# Mutating a nanobody against a DUF6504 domain-containing protein

The target was a DUF6504 domain-containing protein from Clostridia.

Target sequence: MEPTKLRVEWNKKRTPRFCWQGKWYTVQAMLDRWKDTGEWWKGDTPKLFLRLLAGQGVWEVYRDLQSGEWFLYRRYD

Starting nanobody, numbered sequentially along the chain: QVQLQESGGGLVQAGGSLRLSCAVSGISSLKLAHYWYRQAPGKQRELVAIITSGGSAFYADSAKGRFTISRDNTKNTVYLQMDNLKPEDTAVYYCNAARRRGAYWGQGTQVTVSS

Predicted starting complex, target first:
């Protein structure tokens, strides 16, 4: 299954938000942040994970540190 | 091994109150963010409330002004105080906790609000 790429807008000068399935979600809080290298011997790249409160729900996203792109990891709704 | 156990559910009349408990074992509750979710029959599970490891609380719109999440560190327990209950609050309530990759769920406790 291909990871779902996210469009993100979170620089320091604006309220952070990301786009999922054509809808923008404003980030209300960062609930957790961690890095994980995974199984690098199987081709996993290092990732920065965020757990976010947005749109009345909890979202986990990550940045692939090799590509710099952001992806959806998990939703808790 | 981290375990979460909910309690405090039951049957209550509309306008009444309940306090749900989520007892945490295997780790200090201070290391975790804690979440209450609920799921009514035939509906998607929805977030109700969050308390962060730092003690900040966030609430879903449906819960604001009526529900209060809190933590008692001496009992390693997280609470959801639910006031002014309505039939629409009828659901199974789940305690959830997370830190980094670790995510833990309780088995749920039934809350039924009669009209």
């Amino acid at each position: 299954m291909e990871p779902t790429k996210l469009r993100v807008e979170w620089n320091k000068k604006r309220t952070p938000r990301f786009c999922w399935q054509g809808k923008w979600y404003t980030v209300q809080a960062m609930l957790d942040r961690w890095k994980d290298t995974g199984e690098w011997w199987k081709g996993d790249t290092p990732k920065l994970f965020l757990r976010l409160l947005a749109g009345q729900g909890v979202w986990e996203v990550y940045r692939d540190l090799q590509s710099g792109e952001w992806f959806l990891y998990r939703r808790y709704d | 091994q981290v375990q979460l156990q909910e309690s405090g559910g039951g049957l209550v009349q509309a306008g009444g109150s309940l306090r749900l408990s989520c007892a945490v074992s295997g780790i200090s509750s201070l290391k975790l963010a804690h979440y209450w979710y609920r799921q009514a029959p035939g509906k998607q599970r929805e977030l109700v409330a969050i308390i962060t490891s730092g003690g900040s609380a966030f609430y879903a719109d449906s819960a604001k002004g009526r529900f209060t999440i809190s933590r008692d560190n001496t009992k390693n327990t997280v609470y959801l105080q639910m006031d002014n209950l309505k039939p629409e609050d009828t659901a199974v309530y789940y305690c959830n906790a997370a830190r980094r990759r670790g995510a833990y769920w309780g088995q749920g406790t039934q809350v039924t609000v009669s009209s």

Every structure and outcome here was computed, and none was measured experimentally.

## T52D/A103K

In the starting design, the first reference, binder T52 (CDR2) grazed target L31, and binder A103 (CDR3) grazed target Y76. With T52D/A103K, the target was predicted to be held far more weakly. No reliable pose emerged, and the effects of the two new charges could not be separated.

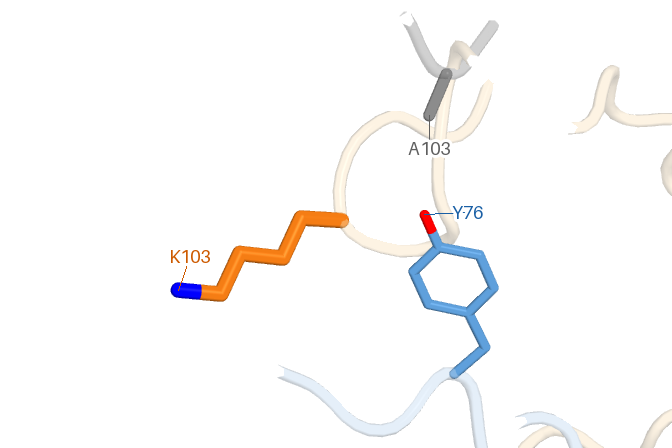
A103K near target Y76, overlaid on the reference pose, with the old side chain gray, the new one orange and target residues blue. Only one of the repeated predictions is pictured each time, with dashes for its possible hydrogen bonds; the text follows the consensus of the predictions, so the two can differ.

## T52A

Binder T52, at the edge of target L31, was changed alone. For T52A, predicted binding was far lower, and the pose was uncertain. Such a faint contact did not explain the loss, though threonine may have supported the shape of CDR2.

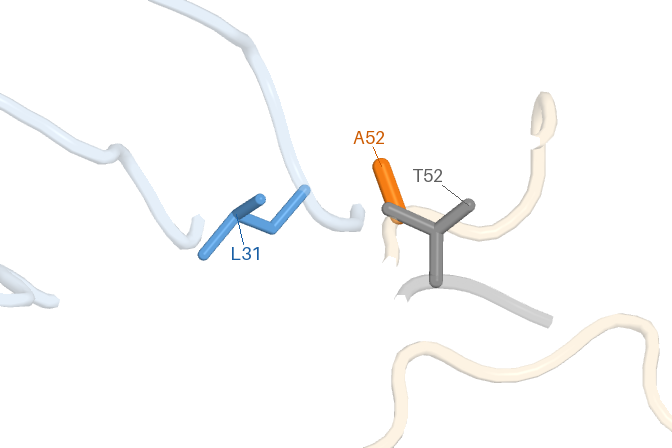
T52A beside target L31.

## A103S

Binder A103, just within reach of target Y76, received a hydroxyl group. A103S was a predicted gain for binding and became the reference. The serine hydrogen-bonded to target Y76, and binder W105 now rested against the same tyrosine. Serine was probably small enough to add the bond while leaving room for the tryptophan.

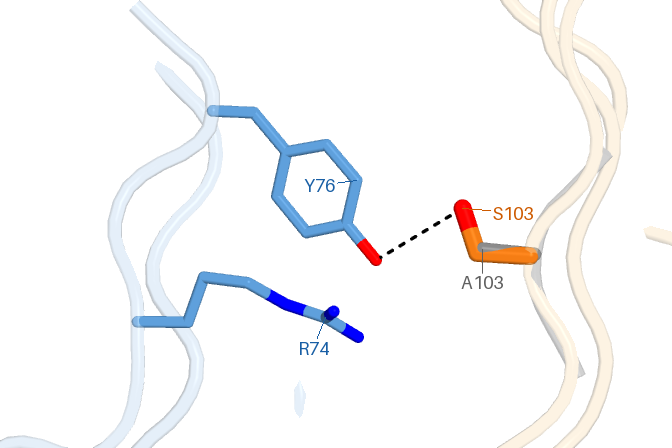
A103S with target R74 and Y76.

## I50A/R100A

Binder I50 lay against target L31 and L53, while binder R100 made backbone hydrogen bonds to target D32 and R51 and leaned on target W34. Predicted affinity for I50A/R100A was greatly diminished versus the reference, with no dependable pose. Either truncation could have removed useful packing.

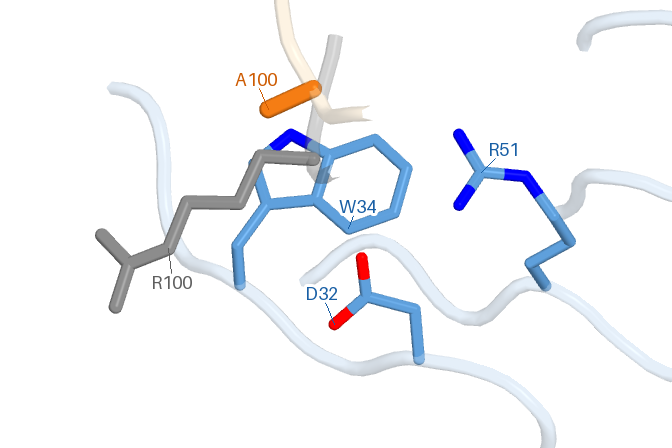
R100A overlaid on the reference pose, with target D32, W34 and R51.

## I50M/R99N

Binder I50 covered target L31 and L53, whereas binder R99 only brushed target D32 and R51. The modelled interface of I50M/R99N was far worse than that of the reference, and its geometry was unresolved. Losing either the branched shape or the positive charge may have been responsible.

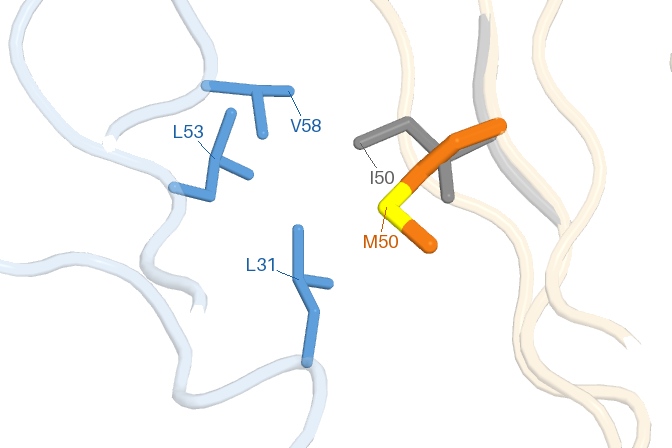
I50M overlaid on the reference pose, with target L31, L53 and V58.

## N96H/R101D

Binder N96 scarcely met target Y76, and binder R101 lay on target W34 and formed a salt bridge with target D36. What N96H/R101D produced was much weaker predicted binding, without a trustworthy pose. The new aspartate might have repelled target D36, but the histidine could also have contributed.

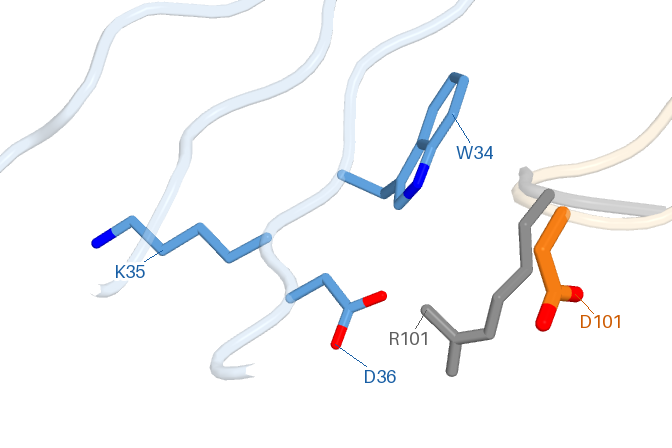
R101D with target W34, K35 and D36.

## F58Y

The ring of binder F58, in CDR2, rested on target A29 and L53. With F58Y, the target was expected to be held about as tightly, so the reference stayed. Tyrosine kept both contacts, suggesting that the ring did the work and the hydroxyl added little.

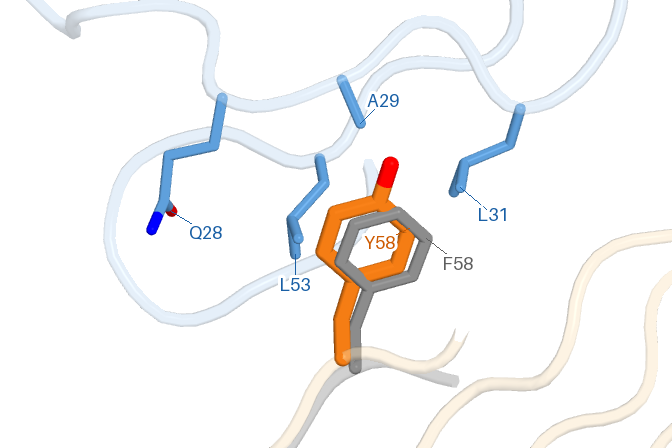
F58Y with target Q28, A29, L31 and L53.

## A98T

Binder A98, in CDR3, made only glancing contact with target R51. For A98T, computed binding was lower than for the reference. Threonine packed against target R51 and hydrogen-bonded to it, but the bond from binder S103 to target Y76 disappeared. The branched side chain may have displaced the loop.

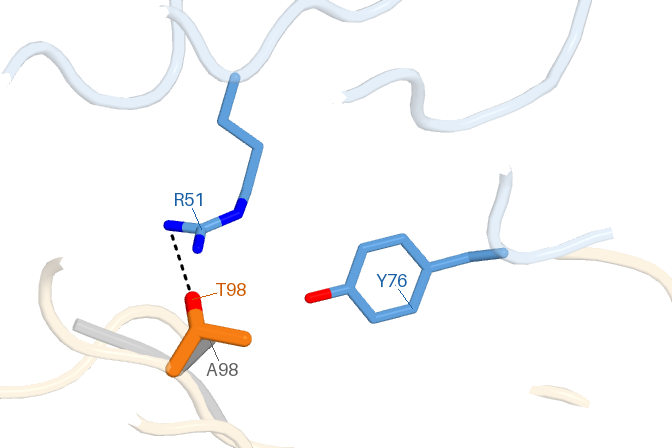
A98T with target R51 and Y76.

## A98Q

The same binder alanine, on the fringe of target R51, was lengthened to glutamine. A98Q was a large predicted loss for binding. Glutamine hydrogen-bonded to target R51 and pressed against target R51 and Y76, while binder S103 and W105 both lost their hold on that tyrosine. As with threonine, extra bulk apparently made new contacts at the expense of more useful ones.

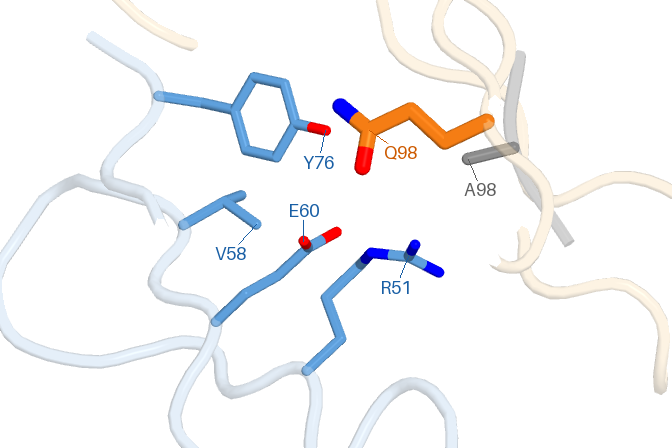
A98Q with target R51, V58, E60 and Y76.

## R101Y

Binder R101, which touched target W34 and paired with target D36, was made aromatic. Predicted affinity for R101Y fell far below that of the reference, and no pose could be trusted. Losing the salt bridge probably cost something that the bulky ring could not repay.

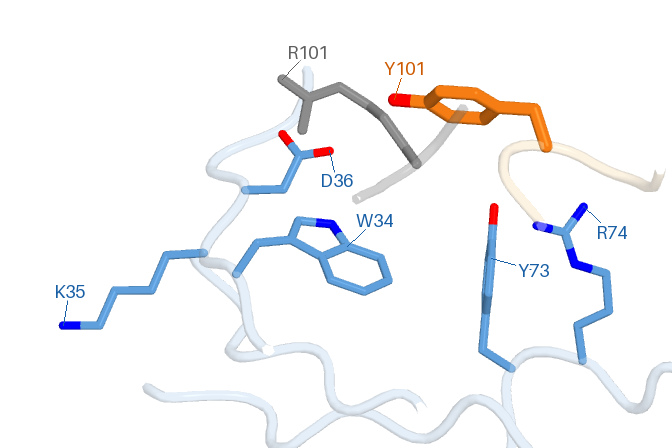
R101Y overlaid on the reference pose, with target W34, K35, D36, Y73 and R74.

## S103L

Binder S103, the hydrogen-bond partner of target Y76, was replaced by leucine. The interface of S103L was predicted to be worse than that of the reference. Leucine lay against target Y76, but the hydrogen bond and the packing by binder W105 were gone. One hydrophobic contact seemed a poor trade for that pair.

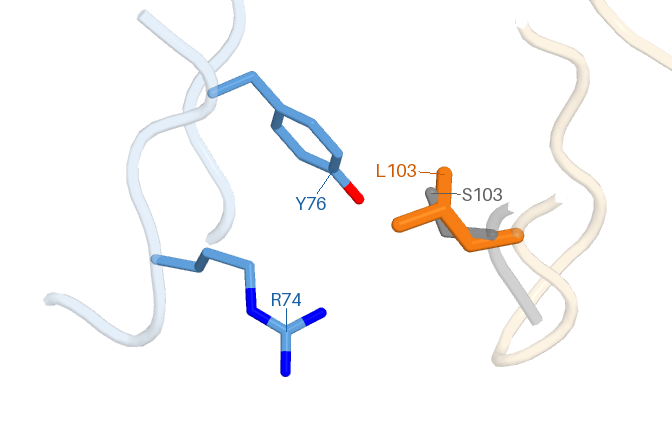
S103L with target R74 and Y76.

## R101M

Methionine, long but uncharged, replaced binder R101 at target W34 and D36. What R101M produced was far weaker computed binding, with no settled pose. A flexible chain of similar reach was apparently not enough without the charge.

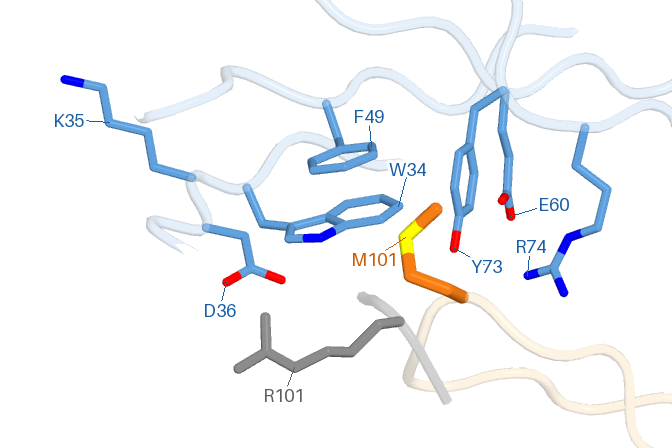
R101M overlaid on the reference pose, with target residues including W34, D36 and F49.

## F58Q/R100K

Binder F58 covered target A29 and L53, and binder R100 met target W34 while making backbone bonds to target D32 and R51. With F58Q/R100K, the target was predicted to be held much more weakly, and the placement was uncertain. Removing a ring from a hydrophobic patch was a plausible cause, although the lysine could not be ruled out.

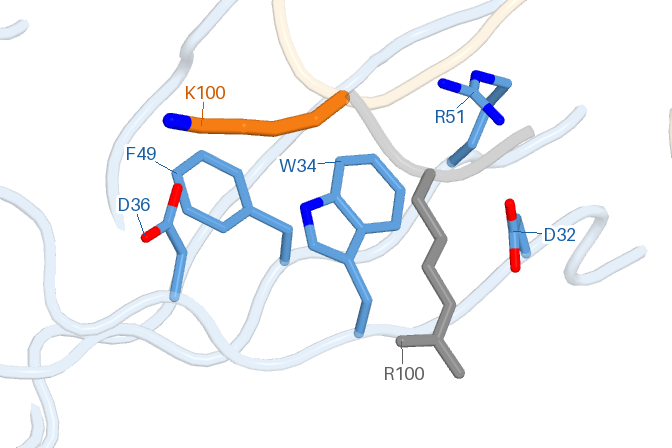
R100K overlaid on the reference pose, with target D32, W34, D36, F49 and R51.

## Y35F/S103T

Binder Y35, in CDR1, sat against target V58, and binder S103 bonded to target Y76. For Y35F/S103T, predicted binding was lower. Phenylalanine kept the V58 contact, but threonine only skimmed target R74 and Y76.

Elsewhere, binder T52 gained packing on target L31, as did binder R101 on target F49 and Y73. However, binder L47 left target V58, binder W105 left target Y76, and binder R100 lost its backbone bond to target D32. These scattered changes suggested a shifted pose, which either mutation could have caused.

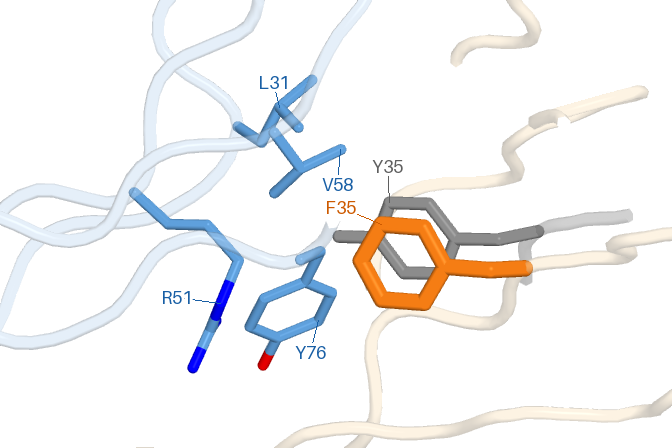
Y35F with target L31, R51, V58 and Y76.

## R100G

Binder R100, which lay on target W34 and made backbone bonds to target D32 and R51, lost its whole side chain. R100G was a predicted gain for binding and joined A103S in the reference. Glycine gave up the W34 contact but kept the backbone bonds. The main chain seemed to be what mattered, and glycine's wider range of backbone angles may have eased the fit.

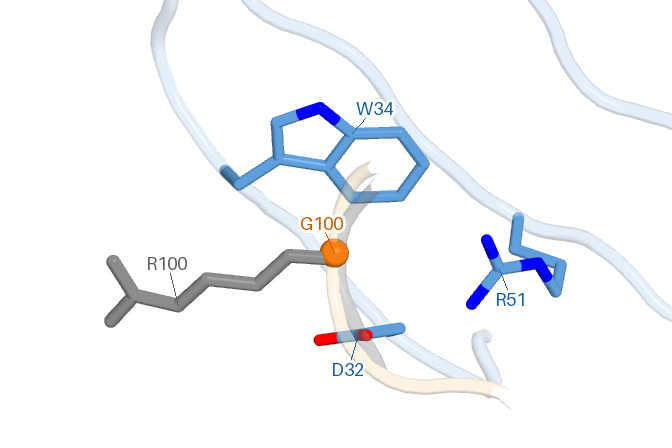
R100G with target D32, W34 and R51.

## R99E/G100S

Binder R99 lightly touched target D32 and R51, the residues bonded by the backbone of binder G100. Computed affinity for R99E/G100S was sharply diminished versus the reference, with no credible pose. Glutamate may have repelled target D32, or serine may have restricted the loop's turn.

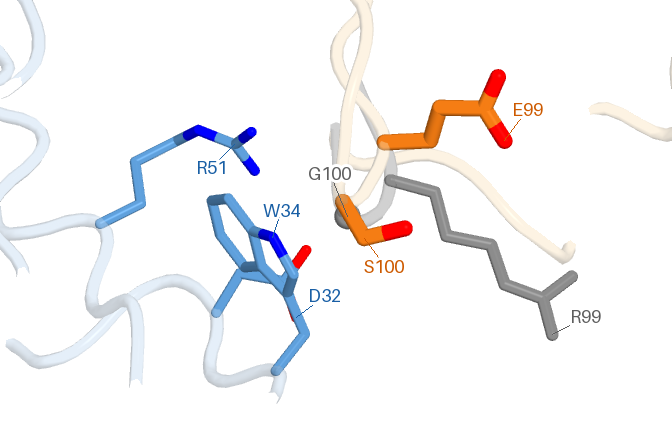
G100S and R99E with target D32, W34 and R51.

## S53T/R101P

Binder S53 had no lasting target contact, and binder R101 now made only its salt bridge to target D36. The modelled interface of S53T/R101P was better than that of the reference, and both mutations were carried forward. Binder T53 still had no steady partner, while the proline settled against target W34. Proline may have offset the lost salt bridge by stiffening the loop, which aspartate, tyrosine and methionine could not do. However, those were tested before R100G, and neither of the present mutations was tried alone.

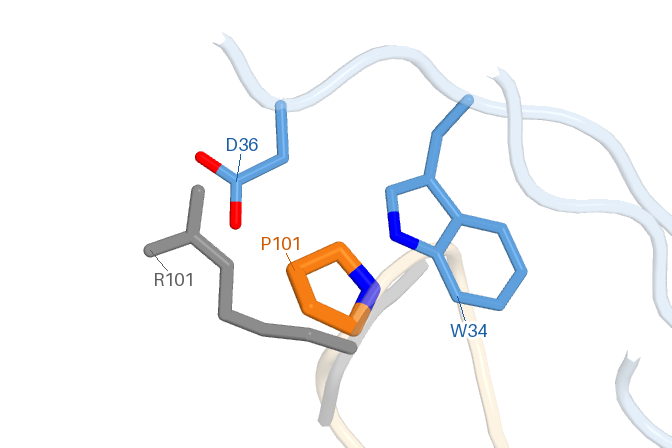
R101P with target W34 and D36.

## F58Y, repeated

Binder F58, still against target A29 and L53, was mutated again in the updated reference. What F58Y produced was essentially unaltered predicted binding, and phenylalanine was kept. Both contacts persisted, again suggesting that either ring suited this patch.

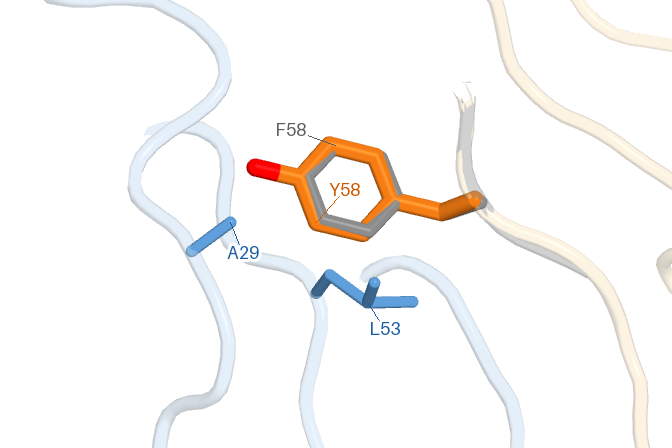
F58Y with target A29 and L53.

## G100L/P101L

Binder G100 made backbone bonds to target D32 and R51, and binder P101 rested on target W34. With G100L/P101L, the target was expected to be held far more weakly, and no convincing pose was found. Two leucines may have crowded the site or undone a turn that glycine and proline allowed.

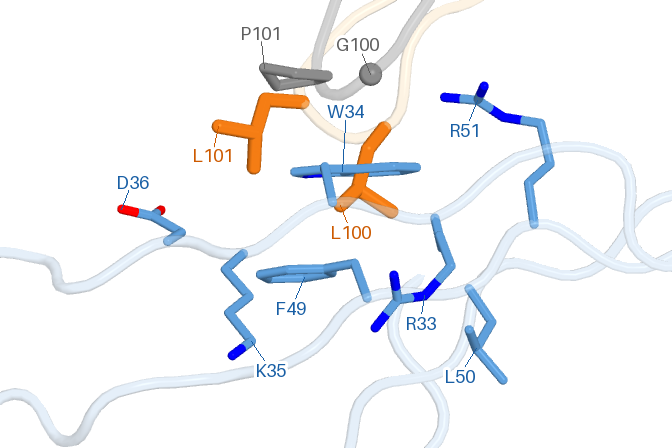
G100L and P101L overlaid on the reference pose, with target residues including W34, D36 and R51.

## The final design: S53T/R100G/R101P/A103S

The best design had this sequence: QVQLQESGGGLVQAGGSLRLSCAVSGISSLKLAHYWYRQAPGKQRELVAIITTGGSAFYADSAKGRFTISRDNTKNTVYLQMDNLKPEDTAVYYCNAARGPGSYWGQGTQVTVSS

It was predicted to bind far better than the starting nanobody, with moderate confidence in the modelled interface.

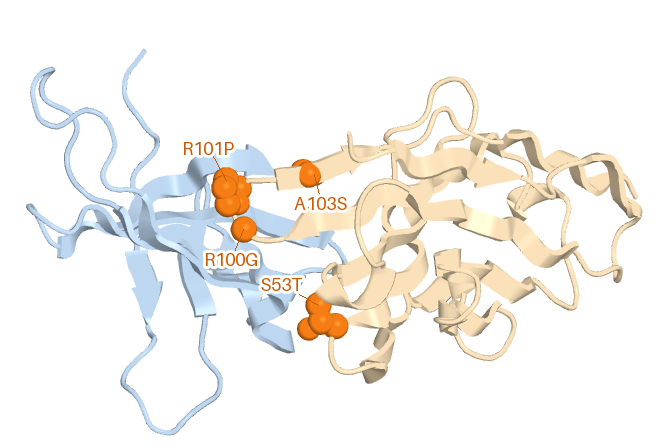
The final complex, with the target pale blue, the binder pale orange and the side chains that differed from the start as orange spheres.

## What the predictions favored

The predictions favored hydrophobic and aromatic side chains over the target's strands: binder Y35 on target L31 and V58, binder I50 on target L31 and L53, and phenylalanine or tyrosine at binder position 58 on target A29 and L53. The framework also took part, although these positions were never varied. Binder L47 met target G57 and V58, binder D61 made a backbone hydrogen bond with target Q56, binder Y37 and W105 lay against target Y76, and binder R45 bonded to that tyrosine's backbone.

In CDR3, the predictions favored compact residues. Alanine at binder position 98 appeared to leave room for the contacts around target Y76, and serine at 103 supplied a hydrogen bond to it. Glycine at 100 bonded through its backbone to target D32 and R51, and proline at 101, introduced together with S53T, covered target W34.

The changes to avoid were added bulk at binder position 98, leucine at 103, alanine at 52, and tyrosine or methionine at 101. Mutants that replaced binder I50 or R99, or added an acidic residue, were also predicted to bind far worse, but each carried a second mutation, so those warnings were less certain.